The target is a DUF3426 domain-containing protein from unclassified Nitrososphaerota, possibly just one domain of it.

Target sequence: MPECAVELEGGEGAEVRGRVSVGYGGRYDGVSISAQVTGSNSLVSFESCNGRPAGGAKSRLFVPSGEMRDGVAEFVARVEPPVGGPHEIRVRAAIIEQHKEVESDTVFASRG

Starting antibody Fv (heavy chain H: and light chain L:, each numbered sequentially): VH: EVKLVESGGDLVKPGGSLKLSCAASGFTFSDYYMSWVRQTPDKRLEWVATINANGGDTYYPDSVKGRFTISRDNAKNTLYLQIDSLKSEDTAIYFCARNYVPRVMAYWGQGTSVTVSS VL: DIVMTQSPATLSVTPGDRVSLSCRASQTIYTSLHWYQQKSHESPRLLIKFASKLASGIPSRFSGSGSGSDFTLSINSVEPEDVGVYYCQNGFERPLTFGGGTKLEIK

Co-folded model of the target and the binder:
């Protein structure tokens, strides 16, 4: 099975940067990227992906397969409102094929 | 069982050309990015090419760009590497690899040896 | 190009030892660091992906840690079958580059 991997590339304060890589070369709809903050009521707002505006999508971003570059979606997001103390950011990416998840990956980052 | 078998390595003179093949079995070949990685006599590993699943996109380091061409025939489950304008520094064992994701090589073949010598 | 530097070049150990192999990147590669093992007369195999995730079929005595530019491969109790060369690989951006390797051998 082709694989899906998500990794966080840093970011400071409220900024969250990450990368989703897809090894699947068959037809798929795209990648769903979900992000949640633990320890706060703040939301993750997606600002861009592969240099394209993401429209401020809250908690979830769908990246069509045609917008993947070299099997990669590089996203920039922001925690809104910023969290002043310890918190955790959970990011999950899933390959969507024929409207169903077929593979996924999850990572966590501690902040604060 | 994932199996990758390289062939076509040979002794060639500088300036020559060679086409390497990699026969794939045990998986749906057309679903995967594939790569070539070479190991020089000093045991250093160098990535030399990656191709996406349908063959539409290819990637190379500057050291081989313009001389090496990666291609695939998905109907024959075969990956290729055309090596032109061969130089002594191209002497290496060339491994075929199936990618996990485009930048990670999960399964490697046994390699085929290319020697460039006058 | 991202330069990967591994140390030591050679590590001689006794079976049962806990060992650590170092890899340093010339710039941050976050967690896009992968480890490969090559035993004598064999091809490389993927050992650890994304700094800390074990590849399929890899024994739990292997582990990886680090992020940014400094990374460690650990074997908590070396077995004779672990003899070989270990390579780290930048997967953050192309060109994909490998470290020079650390040779693990048994005294």
């Amino acid at each position: 099975m082709p694989e899906c991997a998500v990794e966080l590339e840093g970011g400071e304060g409220a900024e969250v940067r990450g990368r989703v890589s897809v090894g699947y070369g068959g037809r798929y709809d795209g990648v769903s990227i979900s992000a949640q903050v633990t320890g706060s009521n703040s939301l993750v707002s997606f600002e861009s992906c592969n240099g394209r505006p993401a429209g401020g999508a809250k908690s979830r971003l769908f990246v069509p397969s045609g917008e993947m570059r070299d099997g990669v979606a590089e996203f920039v997001a922001r925690v809104e409102p910023p969290v002043g103390g310890p918190h955790e950011i959970r990011v999950r990416a899933a390959i969507i094929e024929q409207h169903k998840e077929v593979e996924s990956d999850t990572v966590f980052a501690s902040r604060g | 069982e994932v199996k990758l078998v390289e062939s076509g390595g040979d002794l060639v003179k500088p300036g020559g050309s060679l086409k390497l093949s990699c026969a794939a079995s045990g998986f749906t070949f057309s679903d995967y990015y594939m790569s070539w990685v070479r190991q020089t006599p000093d045991k250093r590993l160098e990535w030399v090419a990656t191709i996406n699943a349908n063959g539409g996109d290819t990637y190379y380091p500057d050291s081989v760009k313009g001389r090496f061409t990666i291609s695939r025939d998905n109907a024959k489950n075969t990956l290729y590497l055309q090596i032109d304008s061969l130089k002594s520094e191209d002497t290496a064992i060339y491994f075929c690899a199936r990618n996990y994701v485009p930048r990670v090589m999960a399964y490697w073949g046994q390699g085929t040896s290319v020697t460039v010598s006058s | 190009d991202i330069v990967m530097t591994q140390s030591p070049a050679t590590l001689s150990v006794t079976p049962g030892d806990r060992v650590s192999l170092s890899c340093r990147a010339s710039q941050t590669i976050y967690t896009s660091l992968h480890w490969y093992q090559q035993k004598s007369h064999e091809s490389p195999r993927l050992l650890i992906k994304f700094a800390s995730k074990l590849a399929s079929g890899i024994p739990s005595r292997f582990s990886g840690s680090g992020s940014g530019s400094d990374f460690t491969l650990s074997i908590n109790s070396v077995e004779p079958e672990d003899v070989g060369v270990y390579y780290c690989q930048n997967g953050f951006e192309r060109p994909l580059t490998f470290g020079g390797g650390t040779k693990l051998e048994i005294k």

All structures and binding outcomes here are in silico predictions, not measurements.

In round 1, the predicted affinity conferred by H:V101L/H:R103G/L:Y30G trailed far behind that of the starting design. Originally, H:V101 in CDR-H3 rested against target S21, H:R103 in the same loop formed a salt bridge with target D70, and L:Y30 in CDR-L1 lay against target E9 and G10. The variant could not be placed reliably on the target, so no single mutation could be blamed, although the glycines removed both a charge pair and an aromatic surface.

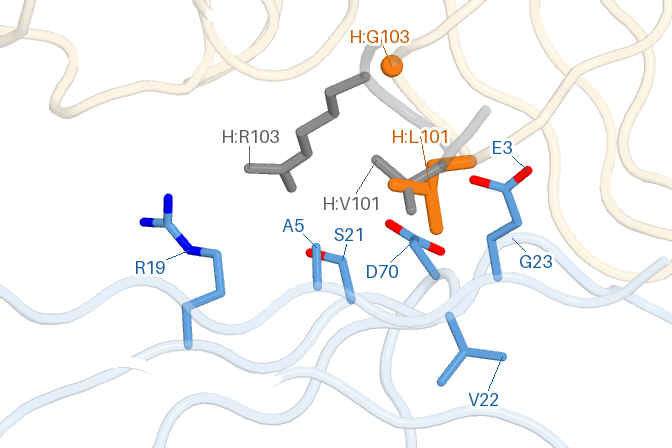
H:V101L and H:R103G near target S21, R19 and D70, with old side chains gray, new ones orange and target residues blue. Here and below, any dashes link polar atoms that lie close in one sampled model; the text follows the consensus of the predictions, so the two can differ.

Taken together, the round 2 mutations H:Y32N/H:Y33R in CDR-H1 appeared to favor binding in the model, and this became the current lead. H:N32 gave up the tyrosine's contacts with target M1 and P2. H:R33 traded a hydrogen bond to the target G71 backbone for bonds to the V22, G23 and D70 backbone, and it formed a salt bridge with D70 while H:R103 lost its own. Arginine's reach and positive charge plausibly suited this acidic spot, but neither mutation was isolated.

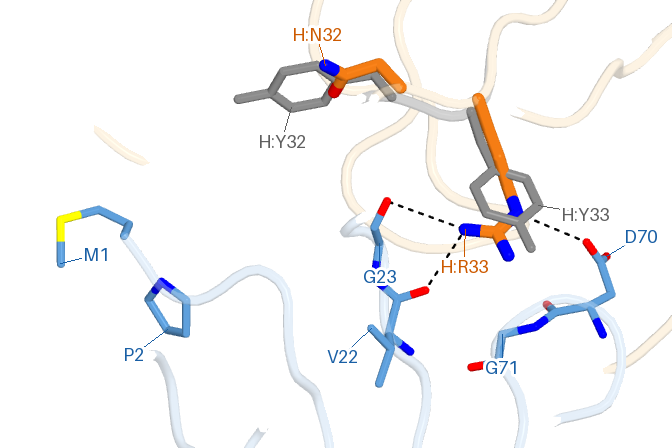
H:Y32N/H:Y33R with target M1, P2, V22, G23, D70 and G71.

Round 3 brought H:R33Y/H:Y100R, which sharply weakened predicted affinity and was dropped. H:Y33 leaned on target G23 without the arginine's polar network. In CDR-H3, H:Y100 had rested against target E3, whereas H:R100 only grazed M1 through E3 and G23. H:R103 recovered its bridge to target D70, but the likely problem was that established contacts were lost while the new arginine found no firm partner.

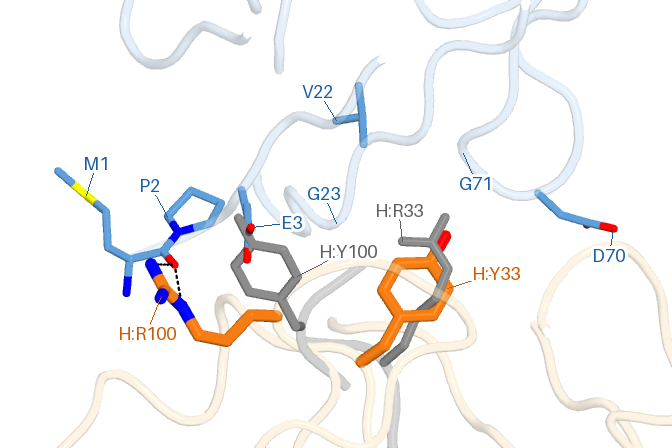
H:R33Y/H:Y100R with target M1 through E3, G23 and D70.

With H:Y100R/H:V101F/L:R94Y in round 4, predicted binding improved greatly, and all three were carried forward in the current lead. This time H:R100 formed a salt bridge with target E3 and hydrogen-bonded to the backbone of M1 and Y24. Where valine had reached only target E3 and S21, H:F101 covered E3 through A5 and S21 through G23, strand segments whose small residues leave room for a flat ring.

In CDR-L3, L:Y94 replaced a salt bridge to target D70 with a hydrogen bond and ring contact. H:R103 bridged to D70 again, while H:R33 lost some backbone bonds. The phenylalanine may have helped seat H:R100, though the credit belonged to the set.

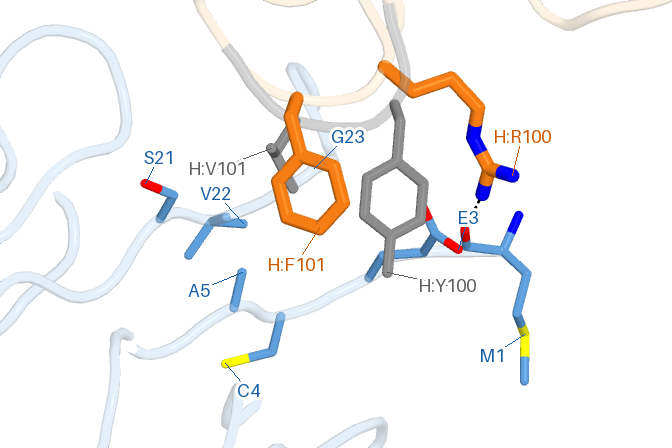
H:Y100R and H:V101F with target M1, E3 through A5 and S21 through G23.

When H:R33Y/H:R103G was modeled in round 5, the complex was about as stable as before, so the current lead stayed. Both salt bridges to target D70 disappeared, and H:G103 made no lasting contact. However, H:Y33 lay against target G25 and D70 and hydrogen-bonded to the latter, as did H:Y59. The tie could have reflected gains offsetting losses.

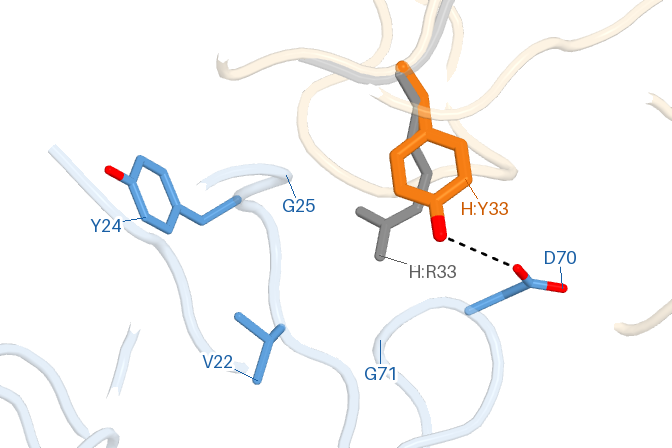
H:R33Y with target Y24, G25, D70 and G71.

Judged against the current lead, H:F101H in round 6 conferred greatly diminished predicted binding and was rejected. Histidine kept contact with target E3 through A5 and added a hydrogen bond to E3, but no longer covered S21 through G23. Neighboring H:R100 also lost its backbone bond to target Y24. A smaller, more polar ring seemed a poor substitute for one spanning both segments.

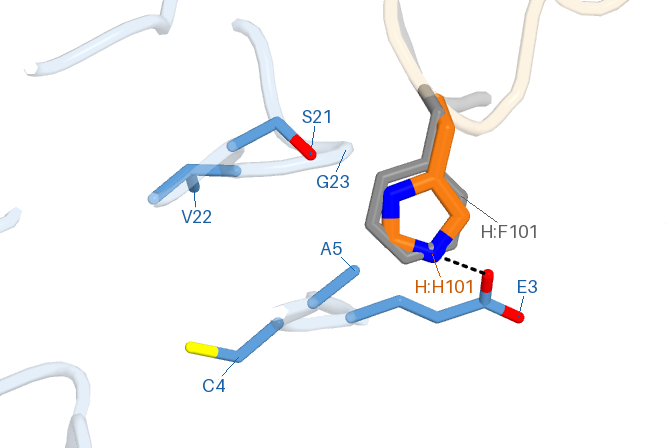
H:F101H with target E3 through A5 and S21 through G23.

In round 7, the predicted affinity conferred by H:R33Y alone exceeded that of the current lead, which it replaced. The restored tyrosine exchanged a salt bridge to target D70 for a hydrogen bond and contact with G25 and D70, and H:D31 gained a hydrogen bond to target Y24. With H:R103 already pairing with D70, a ring was perhaps more useful than another positive charge.

This result implied that H:R103G had canceled a gain in round 5. Also, the current lead now held both mutations that had fared badly in round 3, pointing to a dependence on H:F101, L:Y94 or both.

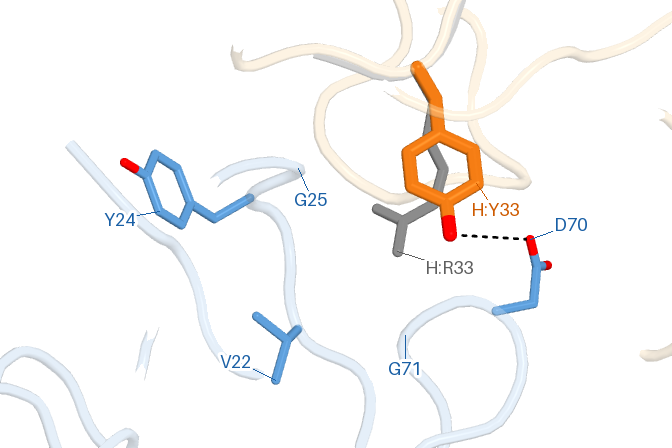
H:R33Y with target V22, Y24, G25 and D70.

Taken on its own, H:F101W in round 8 appeared to strongly disfavor binding in the model and was discarded. Tryptophan touched the same target residues as phenylalanine and added a hydrogen bond to E3, so its own contacts did not explain the drop. The bulkier ring may have nudged other residues, since H:R100 stopped lying against target E3 and H:D31 lost its bond to target Y24.

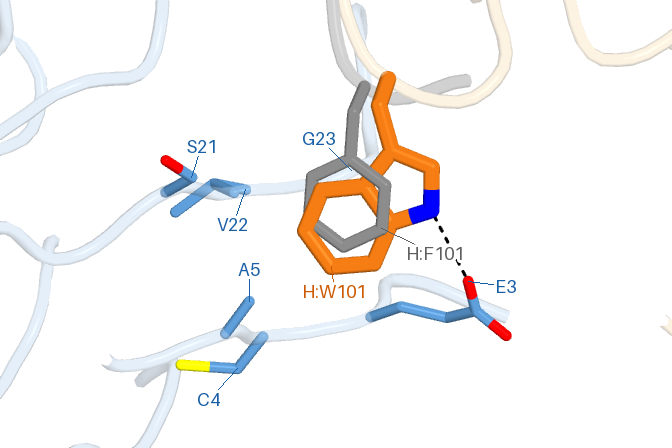
H:F101W with target E3 through A5 and S21 through G23.

As for H:Y33K/H:F101S/L:Y30E in round 9, it severely weakened predicted affinity, and the current lead stood. No dependable binding arrangement emerged. The mutations removed the rings facing target G25 and D70, the E3 to A5 and S21 to G23 surface, and, for L:Y30, the patch of E7 through E9, G18 and R19. A glutamate beside target E7 and E9 could also have been repelled, but the individual effects were inseparable.

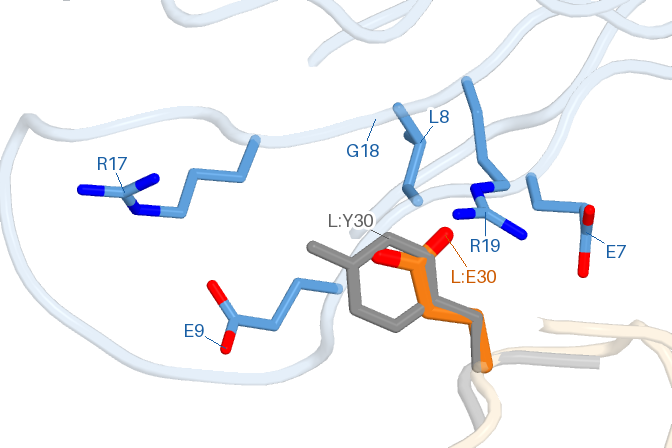
L:Y30E, laid onto the earlier design's pose, with target E7 through E9 and R17 through R19.

With H:Y33E/H:R100K/L:Y94R in round 10, predicted binding weakened substantially, and none was kept. H:E33 put a negative charge beside target D70 in place of the tyrosine's hydrogen bond, while L:R94 returned to a salt bridge there. H:K100 preserved the bridge to target E3 but lost the backbone bonds to M1 and Y24, and H:D31 also let go of Y24. Salt bridges alone apparently could not sustain the fit.

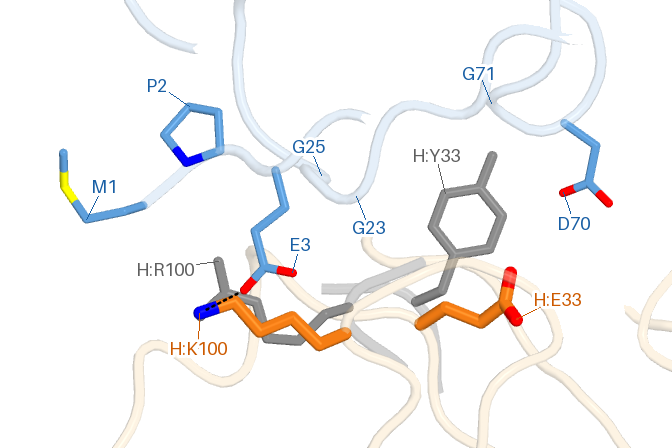
H:R100K and H:Y33E with target M1, E3, G25 and D70.

When H:Y33E/H:A53V/L:Y30T was modeled in round 11, the complex was strongly destabilized, leaving the current lead in place. H:E33 and the CDR-H2 residue H:V53 both left target G25 for Y24, from which H:D31 detached. L:T30 hydrogen-bonded to target E7 and touched L8 and E9, but missed G18 and R19. Both the rearrangement around target Y24 and the reduced light-chain coverage could have contributed.

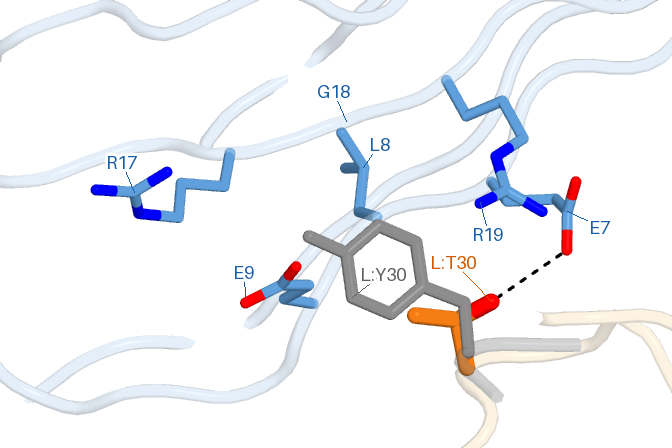
L:Y30T with target E7 through E9 and R17 through R19.

Judged against the current lead, H:R100G/L:Y30G in round 12 conferred diminished predicted binding and was set aside. H:G100 merely brushed target E3, G23 and Y24, without the salt bridge or hydrogen bonds, and L:G30 lost the tyrosine's whole patch. The decline fit those losses, though the contacts did not explain why it was milder than for several less drastic substitutions.

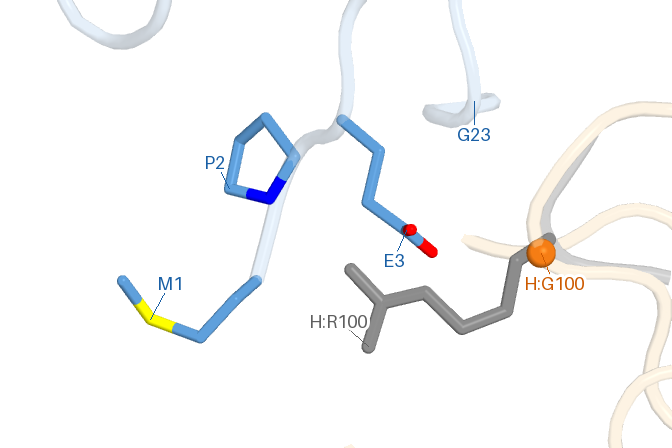
H:R100G with target M1, P2, E3 and G23.

In round 13, the predicted affinity conferred by H:R100F/L:Y30I/L:K53Q fell far short of the current lead's, so it was not adopted. H:F100 hardly reached target E3 and could not pair with its charge. L:I30 retained only target E9, and L:Q53 in CDR-L2 lost the lysine's salt bridge to target D105. Removing positive charges opposite acidic residues probably hurt, as may the shrunken contact at L:30.

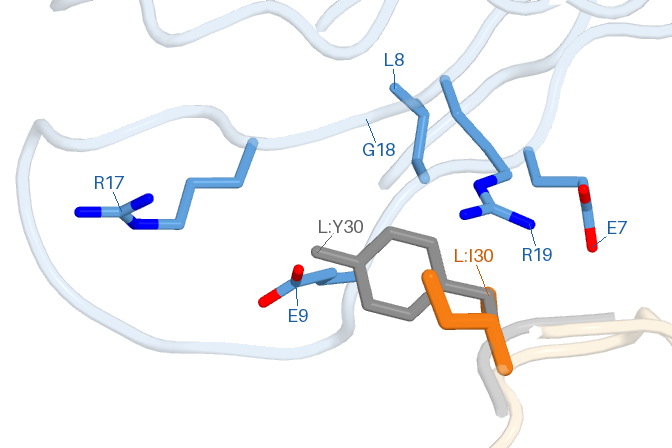
L:Y30I with target E7 through E9 and R17 through R19.

Taken on its own, H:R103S in round 14 appeared to strongly disfavor binding in the model and was not kept. Serine removed a like-charge encounter with target R19, but also the salt bridge to target D70, and made no stable contact itself. H:P102 and L:Y94 lost their hold on D70 too. Much the same had happened with glycine in round 5, suggesting that the arginine helped organize this cluster, although why serine cost more was unclear.

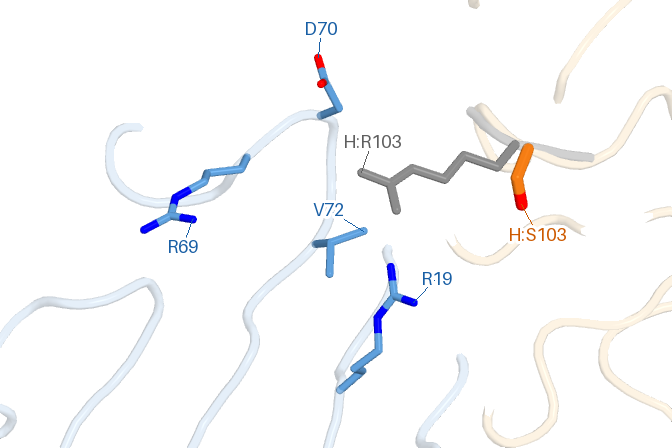
H:R103S with target R19, R69, D70 and V72.

For H:F101M/L:K49N in round 15, predicted affinity weakened markedly, and the current lead was retained. Methionine touched target E3, C4 and S21 but missed A5, V22 and G23. The framework residue L:K49 had formed a salt bridge with target E3, which asparagine could not replace. Either the narrower hydrophobic contact or the missing charge might have been responsible.

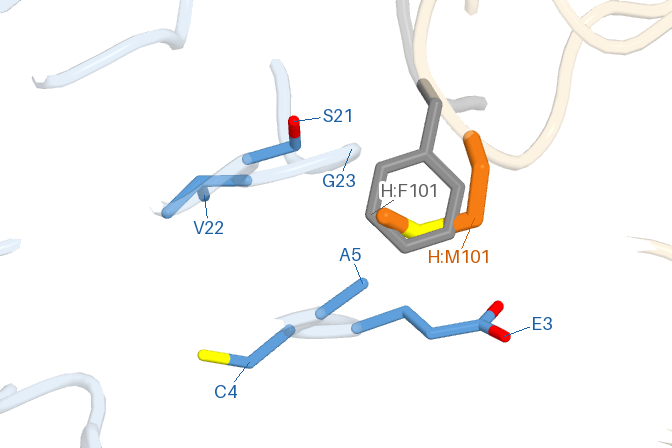
H:F101M with target E3 through A5 and S21 through G23.

The best design overall came from round 7, with a confidently modeled interface and far better predicted binding than the start. It carried H:Y32N/H:Y100R/H:V101F/L:R94Y, with H:Y33 back to its original identity.

Final sequence: VH: EVKLVESGGDLVKPGGSLKLSCAASGFTFSDNYMSWVRQTPDKRLEWVATINANGGDTYYPDSVKGRFTISRDNAKNTLYLQIDSLKSEDTAIYFCARNRFPRVMAYWGQGTSVTVSS VL: DIVMTQSPATLSVTPGDRVSLSCRASQTIYTSLHWYQQKSHESPRLLIKFASKLASGIPSRFSGSGSGSDFTLSINSVEPEDVGVYYCQNGFEYPLTFGGGTKLEIK

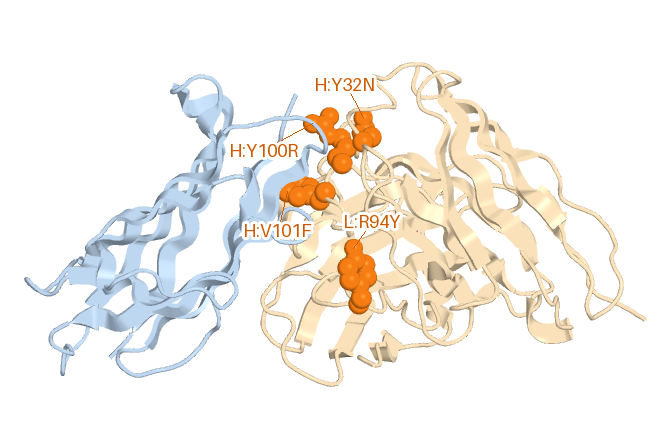
The final complex, with the target pale blue, the binder pale orange and side chains that differ from the start as orange spheres.

For this target, the predictions favored phenylalanine at H:101, lying across target E3 through A5 and S21 through G23. Beside it, they favored arginine at H:100, pairing with target E3 and bonding to the nearby backbone. Target D70 was best served by arginine at H:103 together with tyrosines at H:33 and L:94. The clearest single-mutation evidence concerned H:101, H:103 and H:33, and the preference at H:33 depended on its surroundings.

Support came only from combined mutations for keeping tyrosine at L:30, over target E7 through E9, G18 and R19, and lysines at L:49 and L:53, opposite target E3 and D105. The predictions argued against histidine or tryptophan at H:101 despite their extra hydrogen bond, against shortening H:R103, and more tentatively against glutamate at H:33 or L:30, near the target's own acidic residues.